# Designing a nanobody against a Mucilaginibacter YtkA-like domain-containing protein

Target sequence: MKKLLFLLLALVAVGAKAQGLKGTIDLKDSVINRSIPFEVAAGAKNLKYAVRADLTNGEATLTFTDPKGKKAGGFTLSSKTKGGGSERSKVESSESTSTPVAGTWNLAIKTEKATGRITYDIEVIKP

Starting nanobody: QVQLQESGGGLVQPGGSLRLSCAASGTILGLRAMGWYRQAPGKERELVASIAGRSGVYYAESVEGRFTISRDNVKNTLYLQMNSLKPEDTAMYYCRDQSTFSWGQGTQVTVSS

Predicted structure:
């Protein structure tokens, strides 16, 4: 734990202080309902999140919710296979919020028989 | 129900420019995930560009640097600025709300000398 903490401090030693959470979700005809909470400390300078979603089939809904339960962002993406090809749906989205509400934020990812990949990158910039 | 109407297609010489428009009604575009697709004769329909949120854009490799997607939420309209057009860009162009399966009827772009 303490050595891991030193490693994390080294990763944010340049410029502004940051905490991050990244993930990649590979989907193959997948139905998922994933909740990804992350904490924003009081006095945080900025909250950034980036989402890339690339579907060749199915549906994905991403919802970003602040600590008060309000929707702060998100989208739904759908795709289906037709004949000898598919209707690819791809989005790369980024959002930035200065002086974000302190507390637990949540990224909810729900899919319906989805094939493709979702990546997310959440970063909190501290004072 | 989202209704989408494309316009701005036409015949243009290689190297020329066109601006496609997609007027939406029945919903507010806002920050929705929207895309431009194209289908050339005998080819599968392909995603050309998409926009979502305040600043999220994606471009297919074949058009990056030449095409620019944008939207005007006052006019509730999605745009595709197409510069440096090539014969390979010849296709029917469609706009789509990526959160549904709703499509417009398309606008033809033909690039030939």
């Amino acid at each position: 734990m303490k050595k891991l903490l030193f490693l994390l401090l080294a990763l944010v030693a340049v410029g502004a202080k940051a905490q991050g959470l990244k993930g990649t979700i590979d989907l193959k005809d997948s139905v998922i309902n994933r909740s990804i909470p992350f904490e924003v400390a009081a006095g945080a300078k900025n909250l950034k999140y980036a989402v890339r979603a690339d579907l060749t089939n199915g549906e994905a809904t991403l919802t970003f919710t602040d600590p008060k339960g309000k929707k702060a962002g998100g989208f739904t993406l759908s795709s289906k296979t037709k004949g000898g090809g598919s209707e690819r749906s791809k989005v790369e989205s980024s959002e930035s919020t200065s002086t974000p509400v302190a507390g637990t934020w949540n990224l909810a990812i729900k899919t319906e028989k989805a094939t493709g990949r979702i990546t997310y990158d959440i970063e909190v910039i501290k004072p | 129900q989202v209704q989408l109407q494309e316009s701005g297609g036409g015949l243009v010489q290689p190297g020329g420019s066109l601006r496609l428009s997609c007027a939406a009604s029945g919903t507010i575009l806002g920050l929705r995930a929207m895309g431009w697709y194209r289908q050339a004769p005998g080819k599968e329909r392909e995603l050309v560009a998409s926009i979502a949120g305040r600043s999220g854009v994606y471009y297919a490799e074949s058009v990056e640097g030449r095409f620019t997607i944008s939207r005007d939420n006052v006019k509730n309209t999605l745009y595709l600025q197409m510069n440096s057009l090539k014969p390979e860009d010849t296709a029917m162009y469609y706009c789509r709300d990526q959160s549904t399966f709703s499509w417009g009827q398309g606008t033809q772009v033909t690039v030939s000398s």

The target site comprises strand residues E59, F75–K80 and S89–S96, plus loop residues G84–R88. All structures and binding effects here are computed, not measured. Numbering is sequential along each chain, not by an antibody scheme.

Each trial mutates the baseline, the best nanobody so far. The first baseline is the starting design, which has no reliable pose and therefore no assignable contacts.

## Trial 1: Y58G+F101R

What happens when CDR2's Y58 and CDR3's F101 lose their rings?

Prediction: The pair is expected to reduce affinity. No dependable pose emerges to explain why.

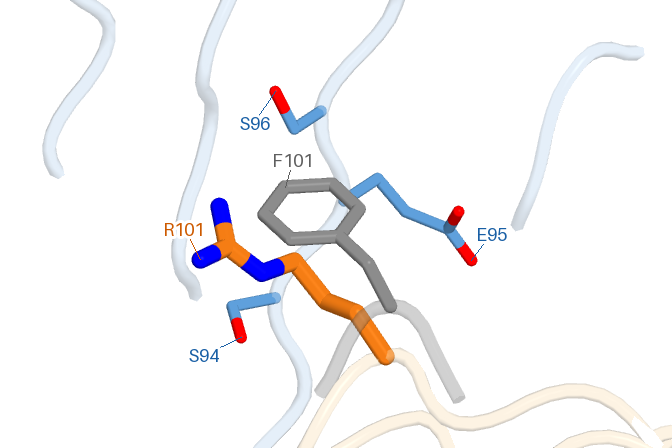
F101R near target S94, E95 and S96, with the old binder overlaid on the new pose (old side chain gray, new orange, target blue). Here and below, any dashes link polar atoms that lie close in one sampled model; the text counts only contacts that most of the models share.

## Trial 2: S50Y+F101N

What if CDR2's S50 gains a ring while F101 becomes a small amide?

Prediction: Affinity is expected to fall. The binding geometry stays unresolved.

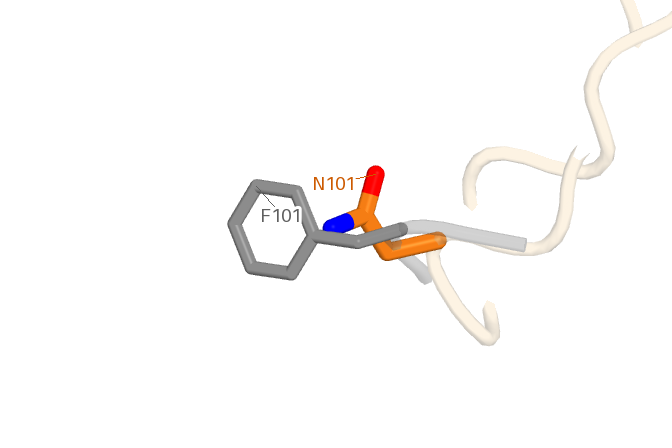
F101N, with the old binder overlaid on the new pose and no target residue near enough to draw.

## Trial 3: A33V+G53S

How does enlarging A33 in CDR1 and G53 in CDR2 affect binding?

Prediction: This is expected to reduce affinity, again without a pose to interpret.

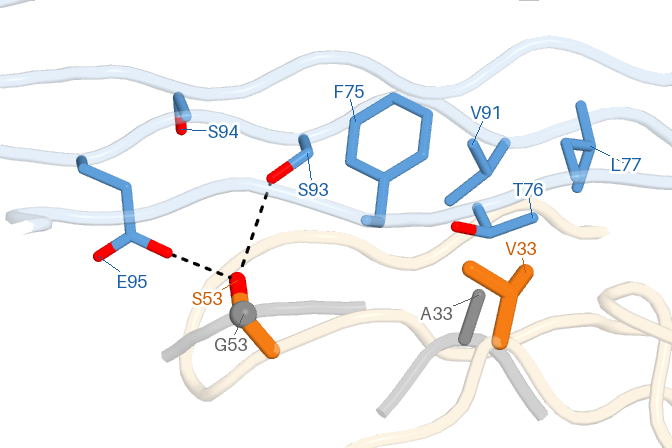
A33V+G53S with target F75–L77, V91 and S93–E95.

## Trial 4: S55H+Q98M+S99N

What follows from histidine in CDR2, with methionine and asparagine in CDR3?

Prediction: The trio is expected to enhance affinity and becomes the baseline. A pose now emerges: M98 lies against target L77, S89 and V91 and forms a backbone hydrogen bond with S78. N99 meets target T76 and bonds to S78 through its backbone, while H55 grazes target S94 and E95. Methionine plausibly suits the hydrophobic L77/V91 patch better than glutamine, though its contribution is not isolated.

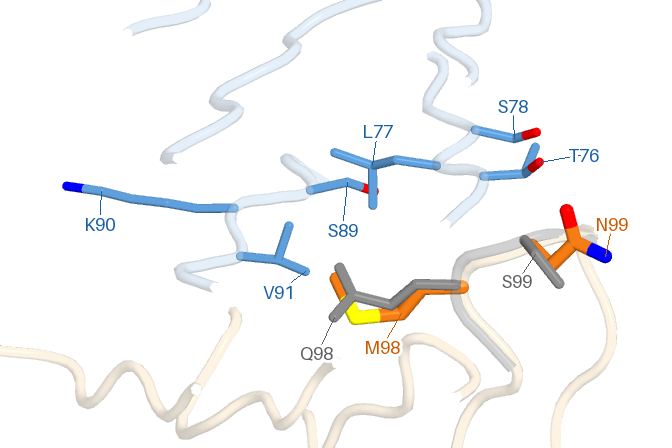
Q98M+S99N with target T76–S78 and S89–V91.

## Trial 5: H55S+N99T

H55 brushes target S94 and E95, and N99 contacts target T76 and S78. What do hydroxyl side chains do here?

Prediction: They are expected to reduce affinity. T99 keeps the same contacts and S55 hydrogen-bonds to the target's S94 backbone, so contacts do not explain the loss.

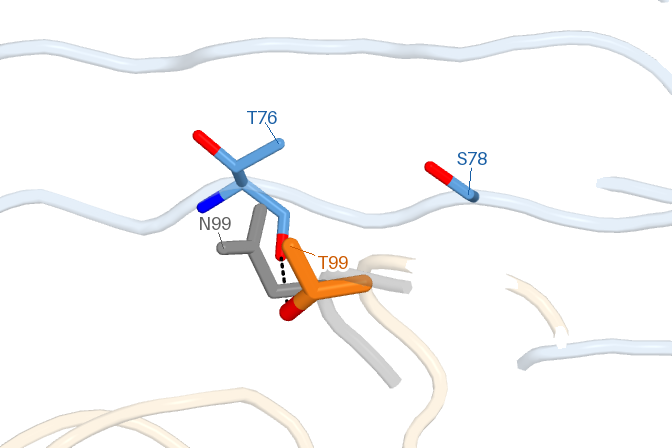
N99T with target T76 and S78.

## Trial 6: R54T+M98Q+F101H

CDR2's R54 forms a salt bridge with target E95, M98 covers the hydrophobic patch, and F101 rests on target S78–K80. What if all three change?

Prediction: A large drop in affinity is expected, and the pose becomes uncertain. Losing both a charge pair and nonpolar packing is a plausible cause.

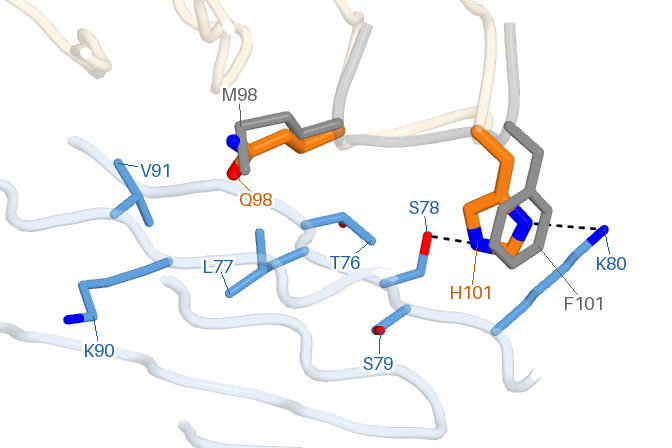
M98Q+F101H with target T76–K80, K90 and V91.

## Trial 7: S50E+R54G+Y58F

S50 hydrogen-bonds to the target's K90 backbone, R54 pairs with target E95, and Y58 lies against target K90 and E92. How does this more acidic CDR2 fare?

Prediction: It is expected to reduce affinity sharply. No reliable pose remains, perhaps because the serine's hydrogen bond and the salt bridge are removed together.

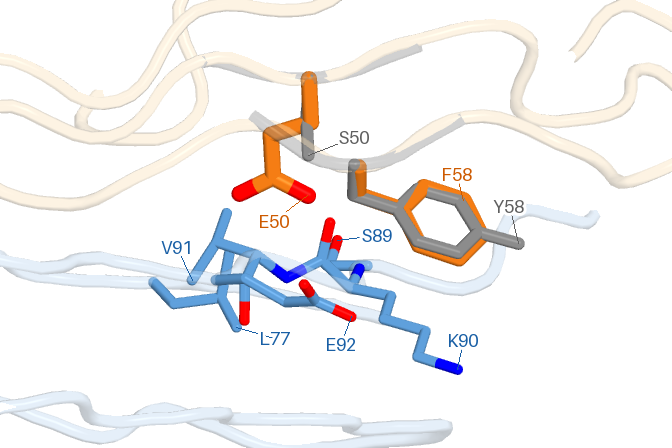
S50E+Y58F overlaid on the earlier pose, with target L77 and S89–E92.

## Trial 8: R54Y+Y58N

What if R54, the partner of target E95, becomes aromatic, while Y58 gives up its ring beside target K90 and E92?

Prediction: Much lower affinity is expected, with no trustworthy pose. Tyrosine cannot supply arginine's charge, and asparagine probably covers less of the target strand.

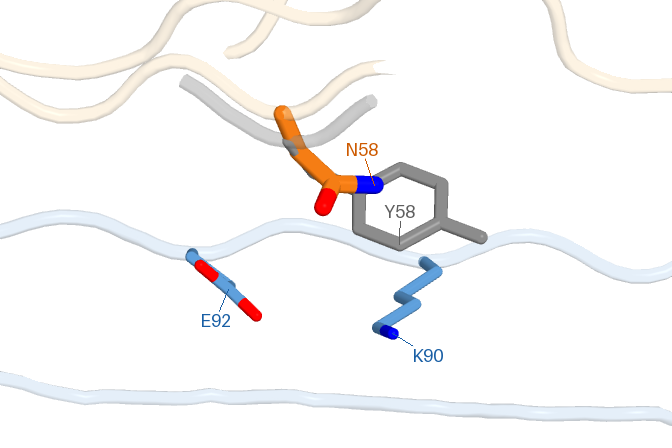
Y58N with target K90 and E92.

## Trial 9: T100Q+F101Y

In CDR3, T100 skims target S78 and F101 contacts target S78–K80. Do a longer side chain and an added hydroxyl matter?

Prediction: Affinity is expected to stay about the same, so the baseline stands. Q100 still only skims target S78, and Y101 packs against K80 alone. A similar-sized ring seems tolerated.

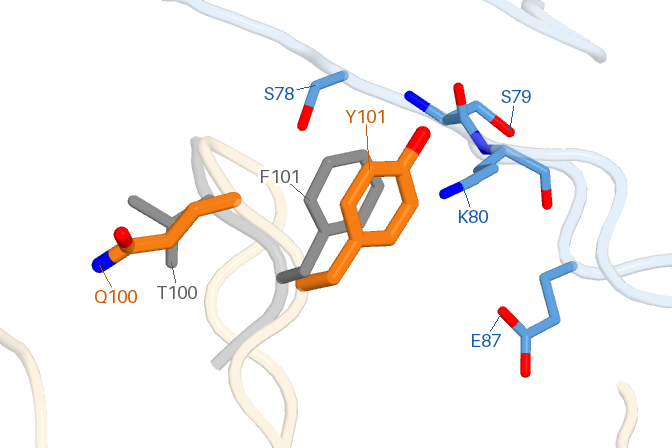
T100Q+F101Y with target S78–K80 and E87.

## Trial 10: L29I+V57A

CDR1's L29 has no steady target contact, while CDR2's V57 pairs backbones with target E92. What comes of reshaping one and trimming the other?

Prediction: The pair is expected to enhance affinity greatly and joins the baseline. I29 still lacks steady contact, A57 keeps the backbone bond, and Y58 gains packing against target V91. CDR2 may settle better along the strand, but these contacts hardly explain so large a gain.

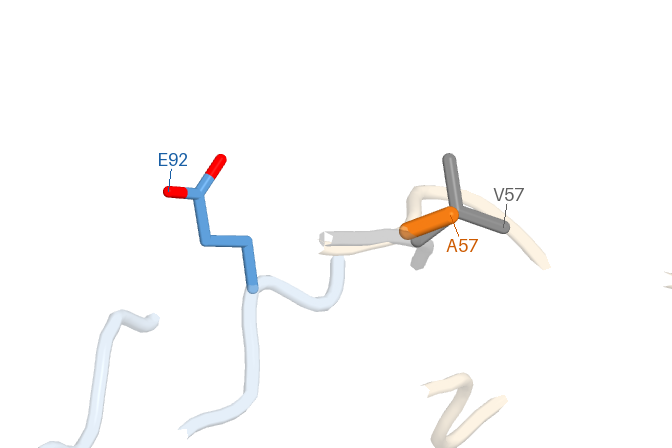
V57A with target E92.

## Trial 11: S50I+M98L

S50 bonds to the target's K90 backbone, and M98 touches target L77, S89 and V91. How do branched hydrophobic replacements perform?

Prediction: They are expected to reduce affinity substantially, and the pose loses definition. Isoleucine lacks serine's hydroxyl, and leucine may fit less readily than flexible methionine.

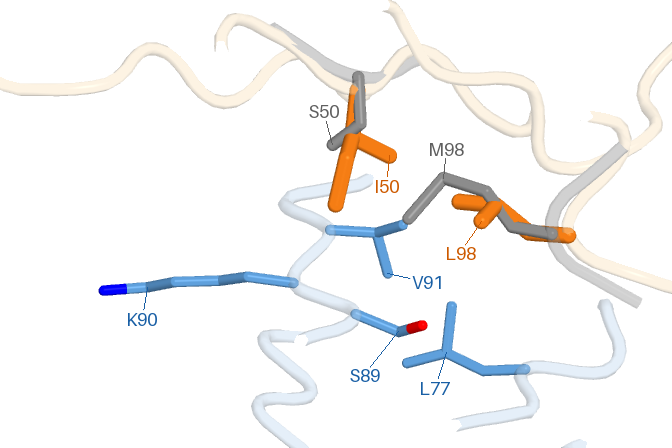
S50I+M98L overlaid on the earlier pose, with target L77 and S89–V91.

## Trial 12: L31T+S50A+F101D

CDR1's L31 grazes target G74, S50 bonds to target K90, and F101 covers target S78–K80. What do smaller residues bring?

Prediction: Affinity is expected to fall steeply, with no dependable pose. Alanine cannot make serine's side-chain hydrogen bond, and aspartate may be repelled by nearby target E87.

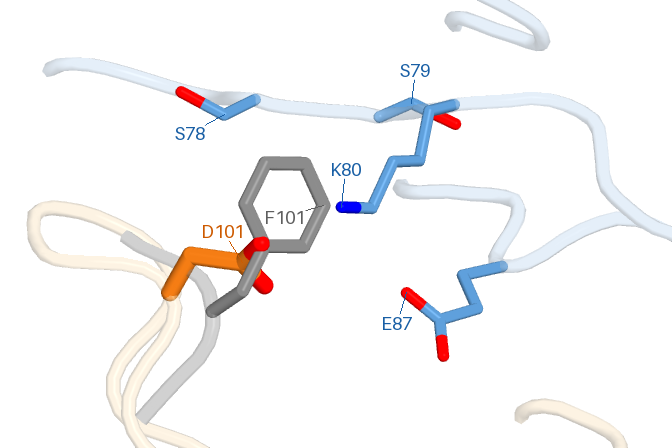
F101D overlaid on the earlier pose, with target S78–K80 and E87.

## Trial 13: H55L+F101W

H55 now packs and pairs backbones with target S94, while F101 sits on target S78–K80. What about leucine and a larger ring?

Prediction: These are expected to reduce affinity greatly. L55 retains the contacts, W101 meets target S79, K80 and E87 but leaves S78, and M98 gains a backbone bond to target S78. The contacts offer no clear explanation.

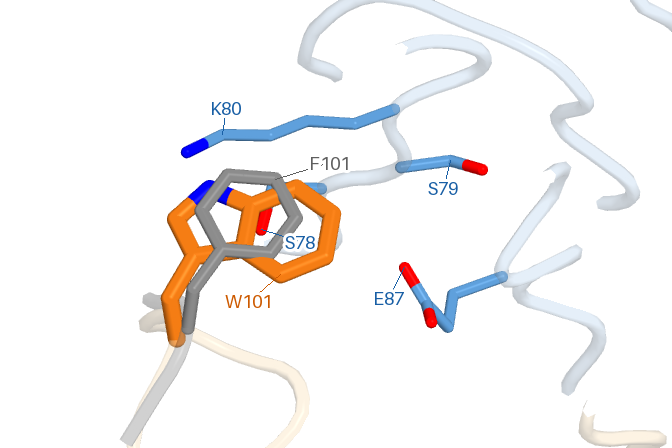
F101W with target S78–K80 and E87.

## Trial 14: Y58F+R96S

Y58 lies along target K90–E92, and CDR3's R96 hydrogen-bonds to target S89 and the S78 backbone. What happens when both are trimmed?

Prediction: The mutations are expected to enhance affinity and are carried forward. F58 keeps the same packing, suggesting the hydroxyl is dispensable. Binder S96 has no steady contact, and M98 loses target V91, but framework R45 gains backbone bonds to target S86 and E87 and packing against E87. Removing the bulky arginine may let the framework approach this loop, though neither mutation is tested alone.

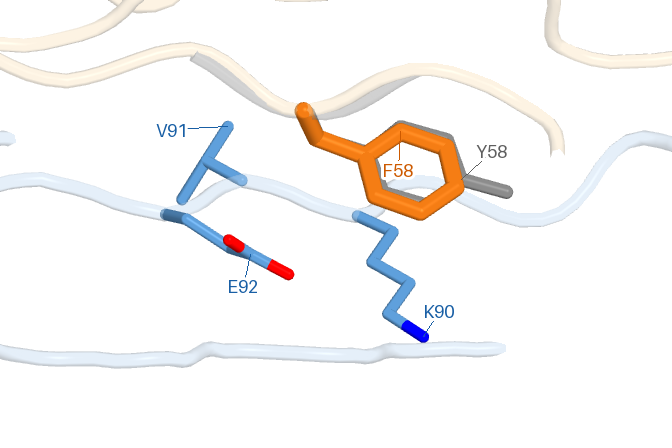
Y58F with target K90–E92.

## Trial 15: S50K+A52V

S50 bonds to target K90, while CDR2's A52 nestles against target F75 and V91 and bonds through its backbone to S93. What does extra bulk do?

Prediction: A large reduction in affinity is expected, and no reliable pose survives. Crowding against the target strand is a likely reason.

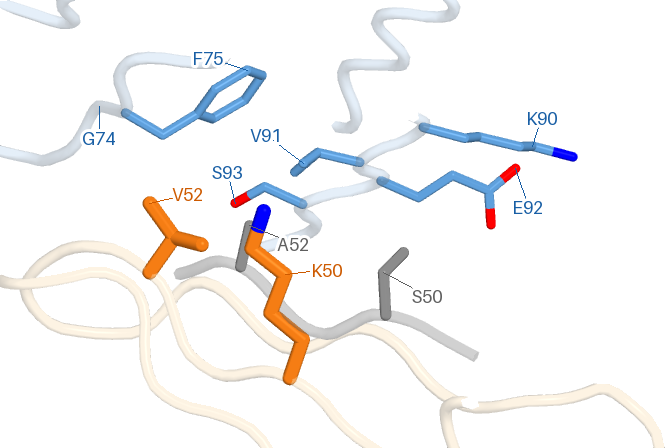
S50K+A52V with target G74, F75 and K90–S93.

## Trial 16: S50Q+F101I

S50 holds the target's K90 backbone, and F101 now touches target E87 as well as S78–K80. How do glutamine and isoleucine compare?

Prediction: They are expected to reduce affinity strongly, leaving the pose uncertain. Glutamine may be too long to reproduce serine's bond, and isoleucine lacks a flat packing face.

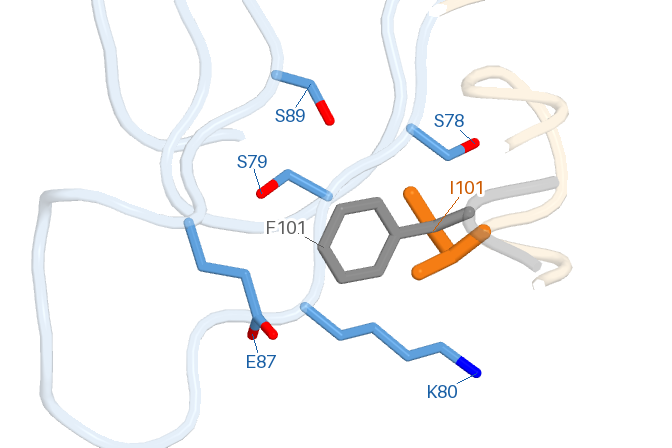
F101I overlaid on the earlier pose, with target S78–K80, E87 and S89.

## Trial 17: A52G+R54Y+F101R

A52 meets target F75 and V91, R54 pairs with target E95, and F101 covers target S78–K80 and E87. What if 52 shrinks while charge and aromatic character trade places?

Prediction: Affinity is expected to drop sharply. G52 only brushes target V91 and E92, and Y54 shifts to target A72 and G73. R101 forms a salt bridge with target E87 and hydrogen bonds with S78 and S89. Binder A33, H55 and M98 gain packing, but framework E44–E46 lose contacts with target S86 and E87. The losses at that loop and in CDR2 probably outweigh the gains.

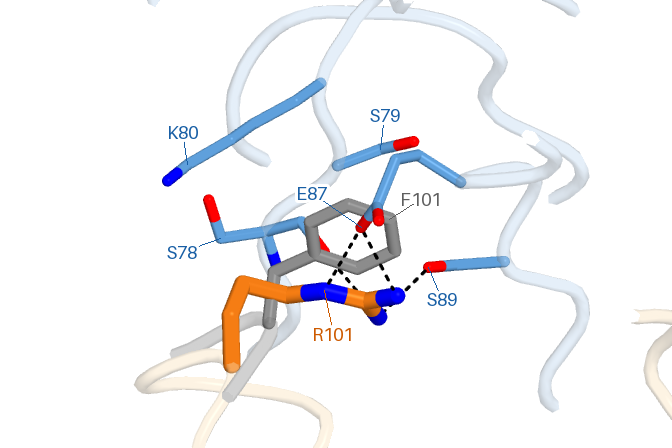
F101R with target S78–K80, E87 and S89.

## The resulting design

The best design comes from trial 14 and carries L29I+S55H+V57A+Y58F+R96S+Q98M+S99N. It has a confidently modelled interface and is expected to bind far better than the start.

Final sequence: QVQLQESGGGLVQPGGSLRLSCAASGTIIGLRAMGWYRQAPGKERELVASIAGRHGAFYAESVEGRFTISRDNVKNTLYLQMNSLKPEDTAMYYCSDMNTFSWGQGTQVTVSS

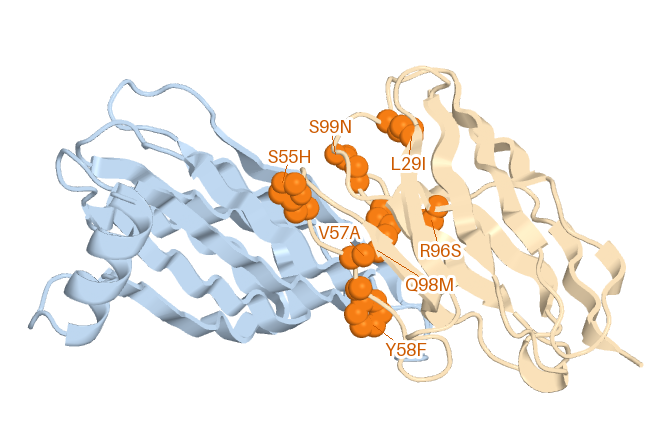
The final complex, with the target pale blue, the binder pale orange and side chains that differ from the start as orange spheres.

## What this target wants from a binder

The predictions favor a CDR2 that follows the target's K90–E95 strand, with backbone pairing from H55 and A57. They favor a small hydroxyl at binder position 50, alanine at 52 against target F75 and V91, a positive charge at 54 for target E95, and an aromatic ring at 58.

In CDR3, they favor a small residue at 96, flexible hydrophobic M98 against target L77, N99 beside target T76, and phenylalanine or tyrosine at 101 near target K80. Framework Y37, E44–L47 and W103 complete the interface around target S86–R88.

The predictions disfavor replacing S50, resizing A52, removing R54's charge, substituting H55 or M98, and putting charged, nonaromatic or oversized residues at 101. Because every trial combines mutations, each single-position preference remains an inference.